Side-chain swaps in a minibinder designed against a BrnT family toxin

The target was a BrnT family toxin from Acidobacteriota, or possibly one domain of it.

Target sequence: MRFDWNPEKAKENEKKHEGVSFEEAVQIFYDEKAVEDYDDEHSDAKEIRFVRIGNSSKRLLRVSFTVREDETDDEIIRIISVRKGKSKEEEIYYEQNR

Starting binder sequence: MSEEEIAEAVRELRRRLRRILIKIFRATFEALDRLREEVREEAGPDNEEADRAMEELIRRVKRILGEIYAIMEFLLRLVAEELRAMR

The two are predicted to dock like this:
């Protein structure tokens, strides 16, 4: 899997969300127990968005992302935002993996 | 297969299915955008009932697309379980 993001958005996100980095967010894409969903409220013809709830090496995270392809049809996951999972995200993750 | 091999297979399958769904979802939104413009042209820009009906239709379609994505994720979990059972 390949990942990219806007470096300025990554810095803004760390400042807003208790220092959570986009580098840490990448880790949840290798969590086999992660819960992923389509973000219908923030999706349109120009951009299809998704949300993933999963564990990093440190904690449960909620990551917003979009997907694009390079010219070889390889997937590129573009990270838009990340924050720590709250009680709602914990409930979703626990219920899906009970 | 090892757990890592199963995980890689499931990630690859997700990648392929997600690519297909994104194309379908994008085409659906483009069609809805065109329908909204056609309805607005026919009903006029100040027709609040037509605007409200269109917003509700779009919201319902978006919810259905989310349900389709949830089914894909459920199927991926079943595939993982089947691969583990074959070990």

All structures and binding effects described here were computed from models of the complex, and none was measured.

1. The first variant carried A7N, in the binder's first helix, where alanine rested against the target's E32. The predicted binding call was no change, so the starting design remained the parent sequence. Asparagine kept the same contact without adding a hydrogen bond. A hydrogen bond from the binder's R15 to the backbone of target D73 disappeared at no evident cost.

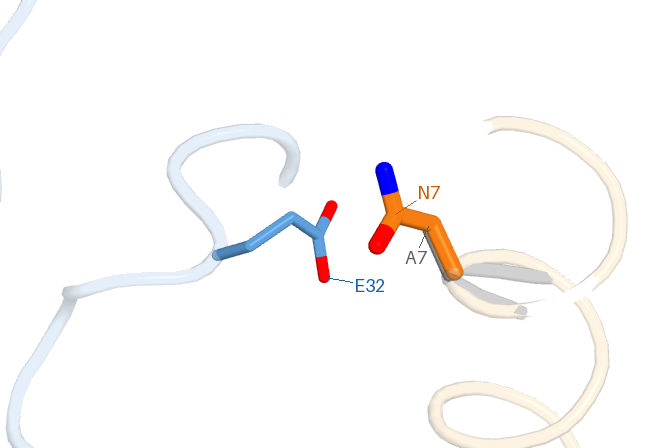
A7N beside target E32, with the old side chain in gray, the new one in orange and target residues in blue. These views use one predicted model apiece and draw its polar contacts as dashes; a bond that most other predictions lack is treated as absent in the text.

2. R26V replaced a first-helix arginine that only grazed the target's A45 and I48. Judged against the parent sequence, it conferred no change in predicted binding and was not kept. Valine settled against I48, but this small hydrophobic contact apparently added little. The R15 hydrogen bond was again absent.

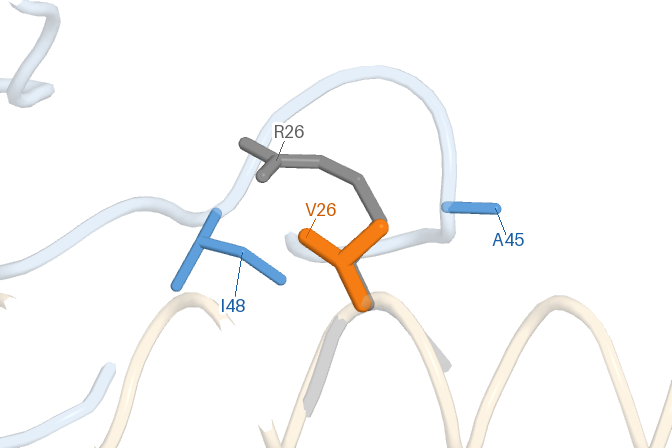
R26V with target A45 and I48.

3. R26E reversed the charge of the same lightly engaged arginine. Once it was introduced, the binder became neither tighter nor weaker in the model, and the parent sequence stood. Glutamate also lay against target I48. With positive, negative and nonpolar residues performing alike, the position seemed to matter little.

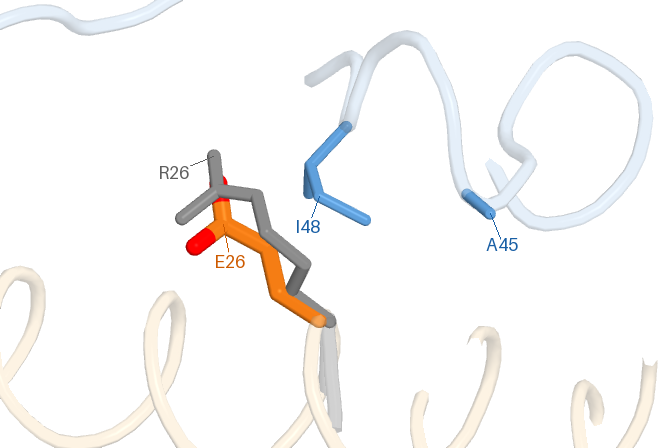
R26E with target A45 and I48.

4. R11E altered a first-helix arginine that leaned on the target's Y30 and formed a salt bridge with its E32. After the swap, the binder was predicted to hold on far more loosely than the parent sequence, which was retained. Glutamate gave up both contacts and paired with target R52 instead, while the hydrogen bond to the target's D73 backbone passed from binder R15 to R19. The new bridge evidently did not make up for losing the arginine and placing more negative charge near an acidic surface.

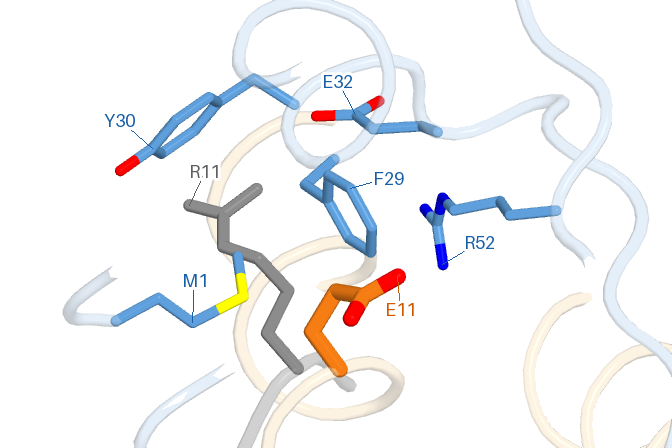
R11E with target M1, F29, Y30, E32 and R52.

5. R11D put a shorter acid in place of that same partner of target Y30 and E32. The computed call was a large loss, and the variant was dropped. Aspartate found no lasting contact. The D73 backbone bond again moved from R15 to R19, and R19 lost its salt bridge with that target residue. The two results suggested that an acid is poorly suited to this position, though neither separated the effect of adding it from that of removing arginine.

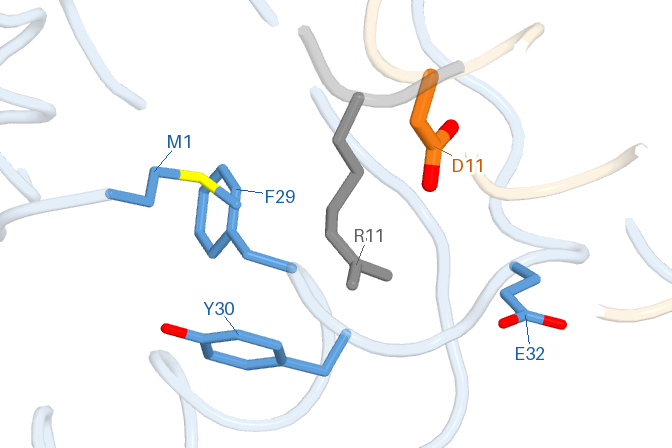
R11D with target M1, F29, Y30 and E32.

6. I22F enlarged a first-helix residue that sat on the target's strand residues F50 and V67. Relative to the parent sequence, it conferred diminished predicted binding and was set aside. Phenylalanine kept both contacts and reached target I48, but its neighbors rearranged. Binder R18 exchanged target F50 for F65, R19 no longer lay against E69, K23 bridged to E69, and R15 lost its hydrogen bond. The ring was probably too bulky to fit this hydrophobic patch without disturbing the surrounding side chains.

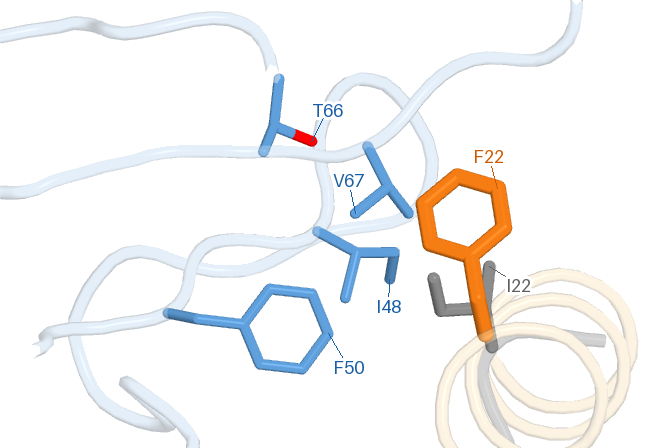
I22F with target I48, F50, T66 and V67.

7. M86L changed a methionine at the end of the second helix that had no persistent contact with the target. With it in place, the modelled binder was neither tighter nor weaker, and the swap was not adopted. Leucine likewise stayed clear of the target, which probably explains the result.

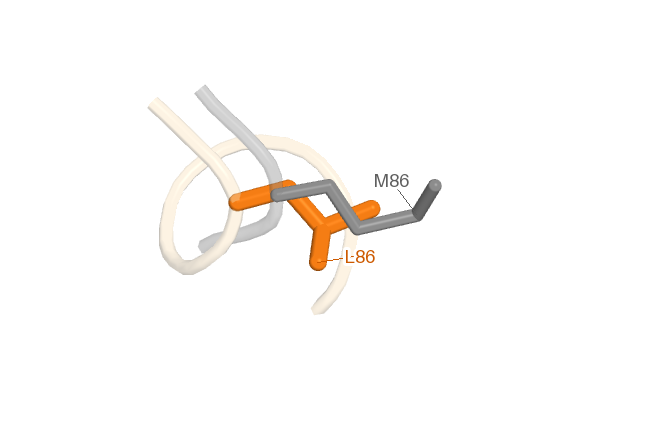
M86L, with no target residue near enough to be drawn.

8. R77Y replaced a second-helix arginine that hydrogen-bonded to the backbone of target A34 and touched Q96. Afterwards the binder was expected to grip more loosely, so the parent sequence was unchanged. Tyrosine maintained neither contact. Its rigid ring presumably could not follow the path by which the flexible arginine reached the backbone.

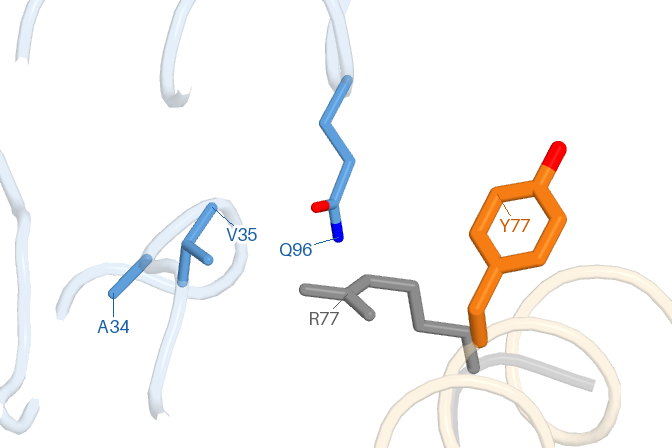
R77Y with target A34, V35 and Q96.

9. R63Q removed the charge from a second-helix residue that merely brushed the target's D40. The predicted call was no change, and the swap was not carried forward. Glutamine was just as marginally engaged, suggesting that the arginine had gained little from the nearby acid.

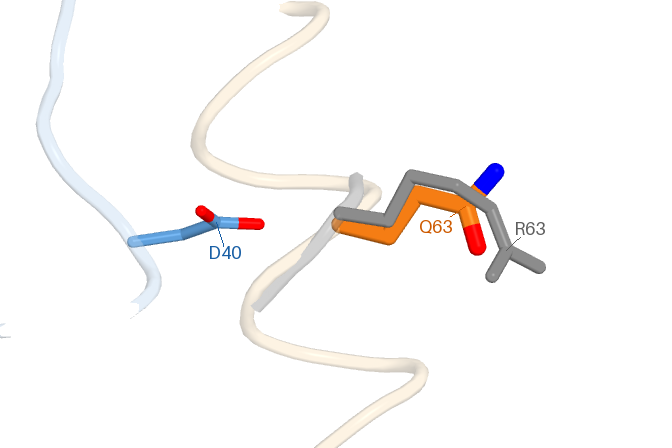
R63Q with target D40.

10. K62V shortened a second-helix lysine that lay along target D40 and hydrogen-bonded to the backbone of S43. Compared with the parent sequence, it reduced computed binding and was discarded. Valine still touched D40, but its side chain cannot donate a hydrogen bond, and the link to S43 vanished. Binder L65 also lost contact with target Y38. Either loss could have contributed.

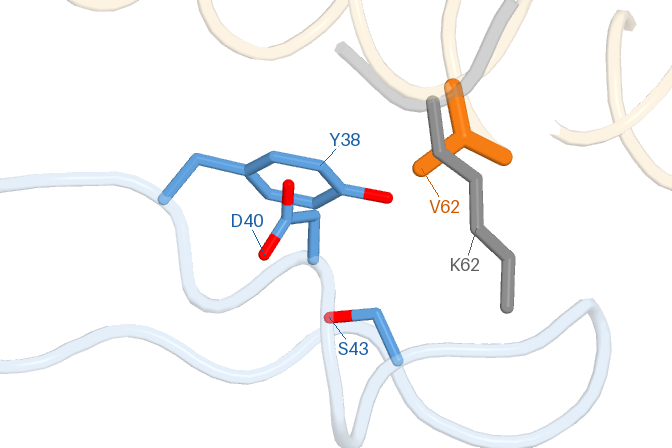
K62V with target Y38, D40 and S43.

11. E30M exchanged a first-helix glutamate at the fringe of the target's A45 for methionine. Once it was made, the binder was predicted to be neither tighter nor weaker, and the parent sequence stayed. Methionine hardly reached A45 either, so its greater hydrophobicity probably had little surface to act on.

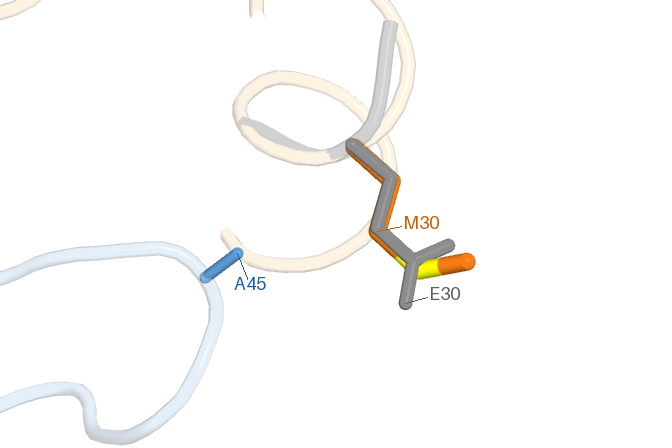
E30M with target A45.

12. L65Q placed a polar amide in the second helix, where leucine had rested on the target's Y38. After this swap, the binder was predicted to hold on more tightly, and the variant became the new parent sequence. Glutamine preserved the contact with Y38 and added a hydrogen bond to it. The gain probably came from satisfying the tyrosine's polar character as well as covering its surface. It occurred even though binder R15 lost its bond to the target's D73 backbone.

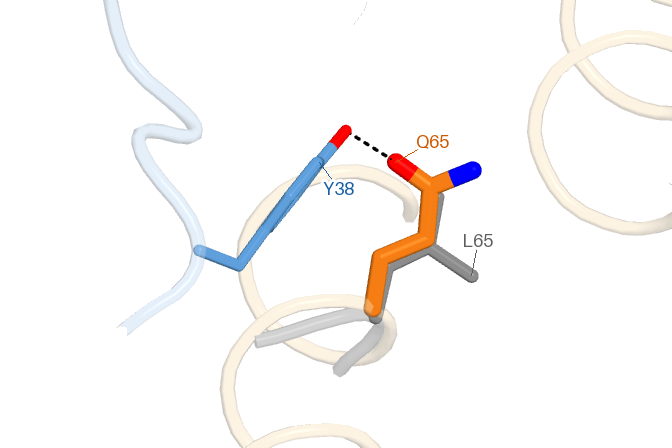
L65Q with target Y38.

13. F29L, made on the L65Q background, trimmed a first-helix phenylalanine that touched the target's loop residues S43, D44, A45 and I48. The computed call was a gain, and the parent sequence now carried L65Q+F29L. Leucine contacted only D44 and A45. The smaller side chain may have sat more comfortably against the loop, but the contacts alone did not explain the improvement.

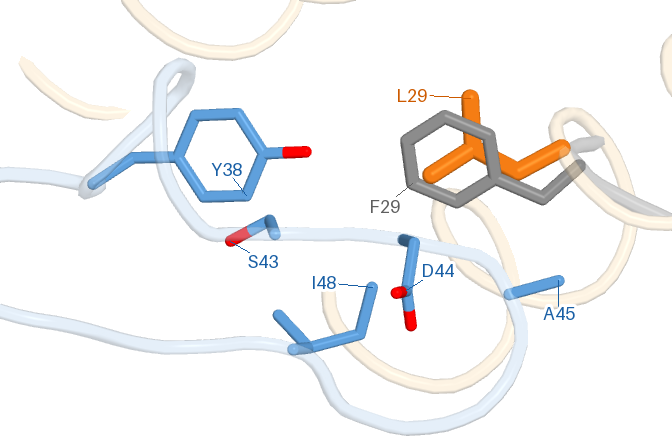
F29L with target Y38, S43, D44, A45 and I48.

14. R18G removed a first-helix side chain that formed salt bridges with target E36 and E75 and lay across F50 and V67. Judged against the parent sequence, it conferred greatly diminished binding in the prediction and was rejected. Glycine made no stable contact. Binder R14 took up a bridge with E36 and R19 touched E75, but these did not compensate. Arginine probably suited the site because its tip paired with the acids while its aliphatic stem covered the hydrophobic residues. Glycine may also have destabilized the helix.

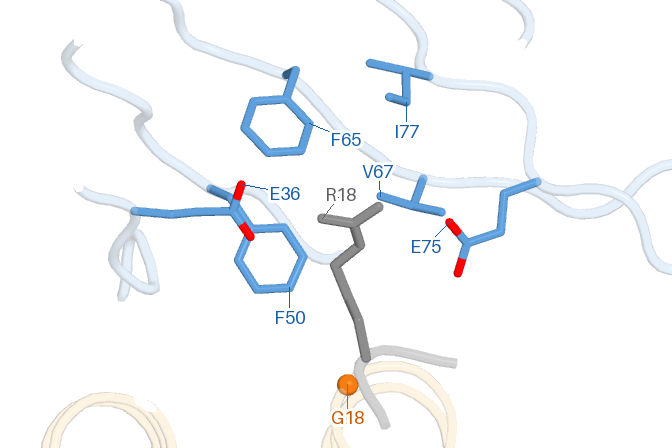
R18G with target E36, F50, F65, V67, E75 and I77.

15. L29N substituted a polar residue of similar size for the leucine touching target D44 and A45. Once it was introduced, the binder became weaker in the model, so leucine was retained. Asparagine kept both contacts and hydrogen-bonded to the D44 backbone, while binder K62 lost a hydrogen bond that it made to the target's D40 backbone in the parent sequence. The new bond perhaps did not repay that loss or the cost of stripping water from an amide. Of the residues tried here, the medium-sized nonpolar one fared best.

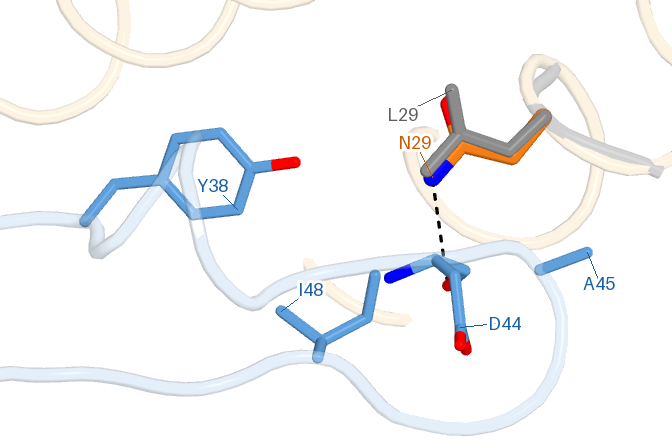
L29N with target Y38, D44, A45 and I48.

16. E4D shortened a glutamate near the start of the first helix that had no regular partner on the target. After the swap, the binder was expected to hold on about as tightly as the parent sequence, which was kept. Aspartate also remained unengaged. A salt bridge appeared elsewhere, between binder R63 and target D40, without apparent benefit.

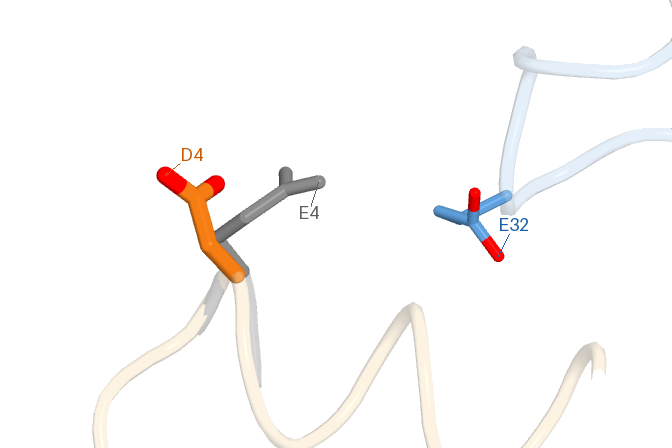
E4D with target E32.

17. E4Q neutralized the same unpartnered glutamate. The predicted call was no change, and the swap was not kept. Glutamine formed no lasting contact, so neither length nor charge seemed important at this position.

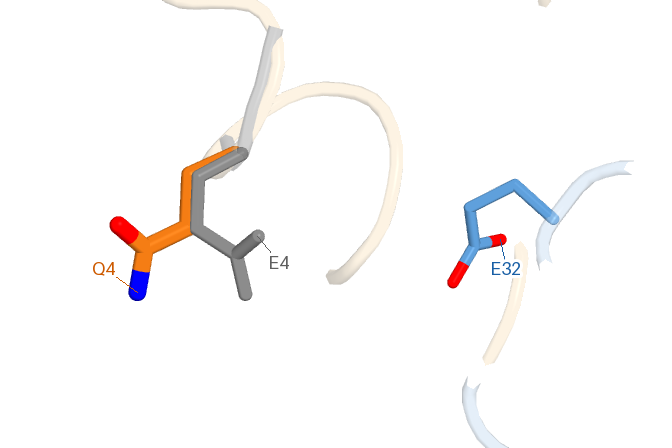
E4Q with target E32.

18. K62Q replaced the lysine that, in the current parent sequence, lay against target D40 and hydrogen-bonded to the backbones of D40 and S43. Set against that sequence, it conferred no change in modelled binding and was not adopted. Glutamine lost the bond to D40 but still touched it, kept the bond to S43 and gained one to target Y38. Together with the earlier valine result, this suggested that reach and hydrogen bonding mattered more here than positive charge.

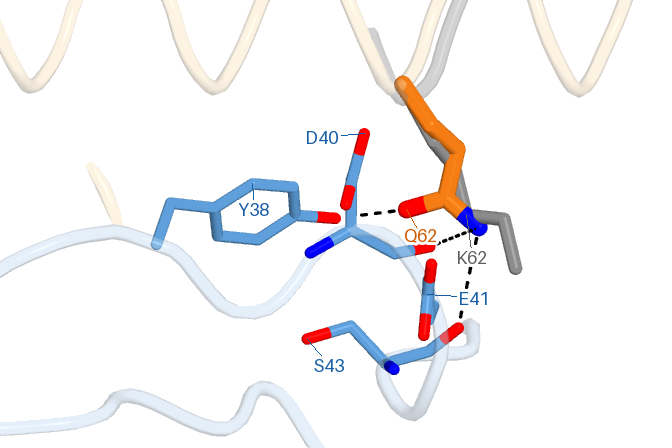
K62Q with target Y38, D40, E41 and S43.

19. G66L added a side chain to a second-helix glycine that scarcely met the target's Y38. With this swap, the binder was predicted to be neither tighter nor weaker, and glycine was retained. Leucine rested against target Y38 and D40, and the bridge between binder R63 and D40 appeared again. There was evidently room for it, though the contacts did not show why filling that room brought no gain.

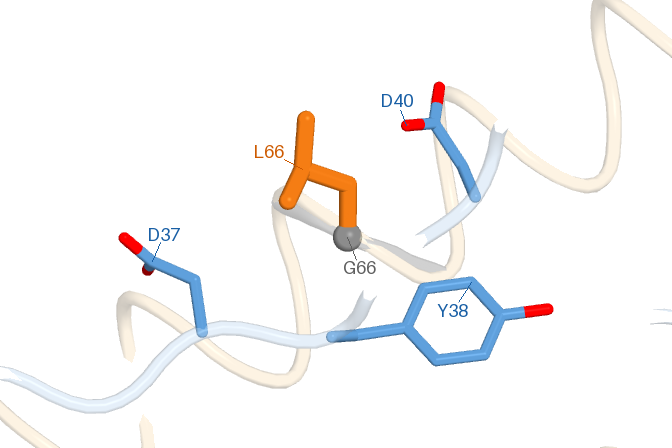
G66L with target D37, Y38 and D40.

The best design overall was the starting sequence with L65Q+F29L. Its predicted binding was far better than that of the start, and its interface was modelled with confidence.

Final binder sequence: MSEEEIAEAVRELRRRLRRILIKIFRATLEALDRLREEVREEAGPDNEEADRAMEELIRRVKRIQGEIYAIMEFLLRLVAEELRAMR

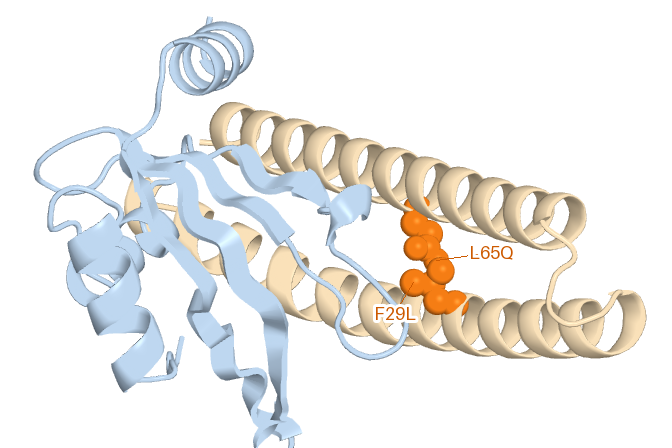
The whole final complex, with the target in pale blue, the binder in pale orange and the side chains that differ from the start as orange spheres.

The predictions favored a binder that covers the target's hydrophobic strand residues and meets the surrounding acids with long, basic side chains. On the binder's first helix, this meant arginine at 18, spanning target E36, E75, F50 and V67, with isoleucine preferred to an aromatic ring at 22. R19 supplied salt bridges to target E69 and D73, although it was never varied. Arginine at 11 was strongly preferred to either acid, even though it had no persistent contact in the final model. At 29, leucine suited the target's D44 and A45 better than phenylalanine or asparagine.

On the second helix, the predictions favored hydrogen-bonding side chains: glutamine at 65 for target Y38, lysine or glutamine at 62 for the S43 backbone, and arginine over tyrosine at 77, near Q96. The binder's Y69, also untested, lay across target E36, D37, Y38 and F50 and hydrogen-bonded to E36. Binder positions 4, 7, 26, 30, 63, 66 and 86 tolerated the swaps tried. The models argued against acids at 11, removing the side chain at 18, extra bulk at 22 and a short nonpolar residue at 62, and they showed that a new contact did not by itself improve predicted binding.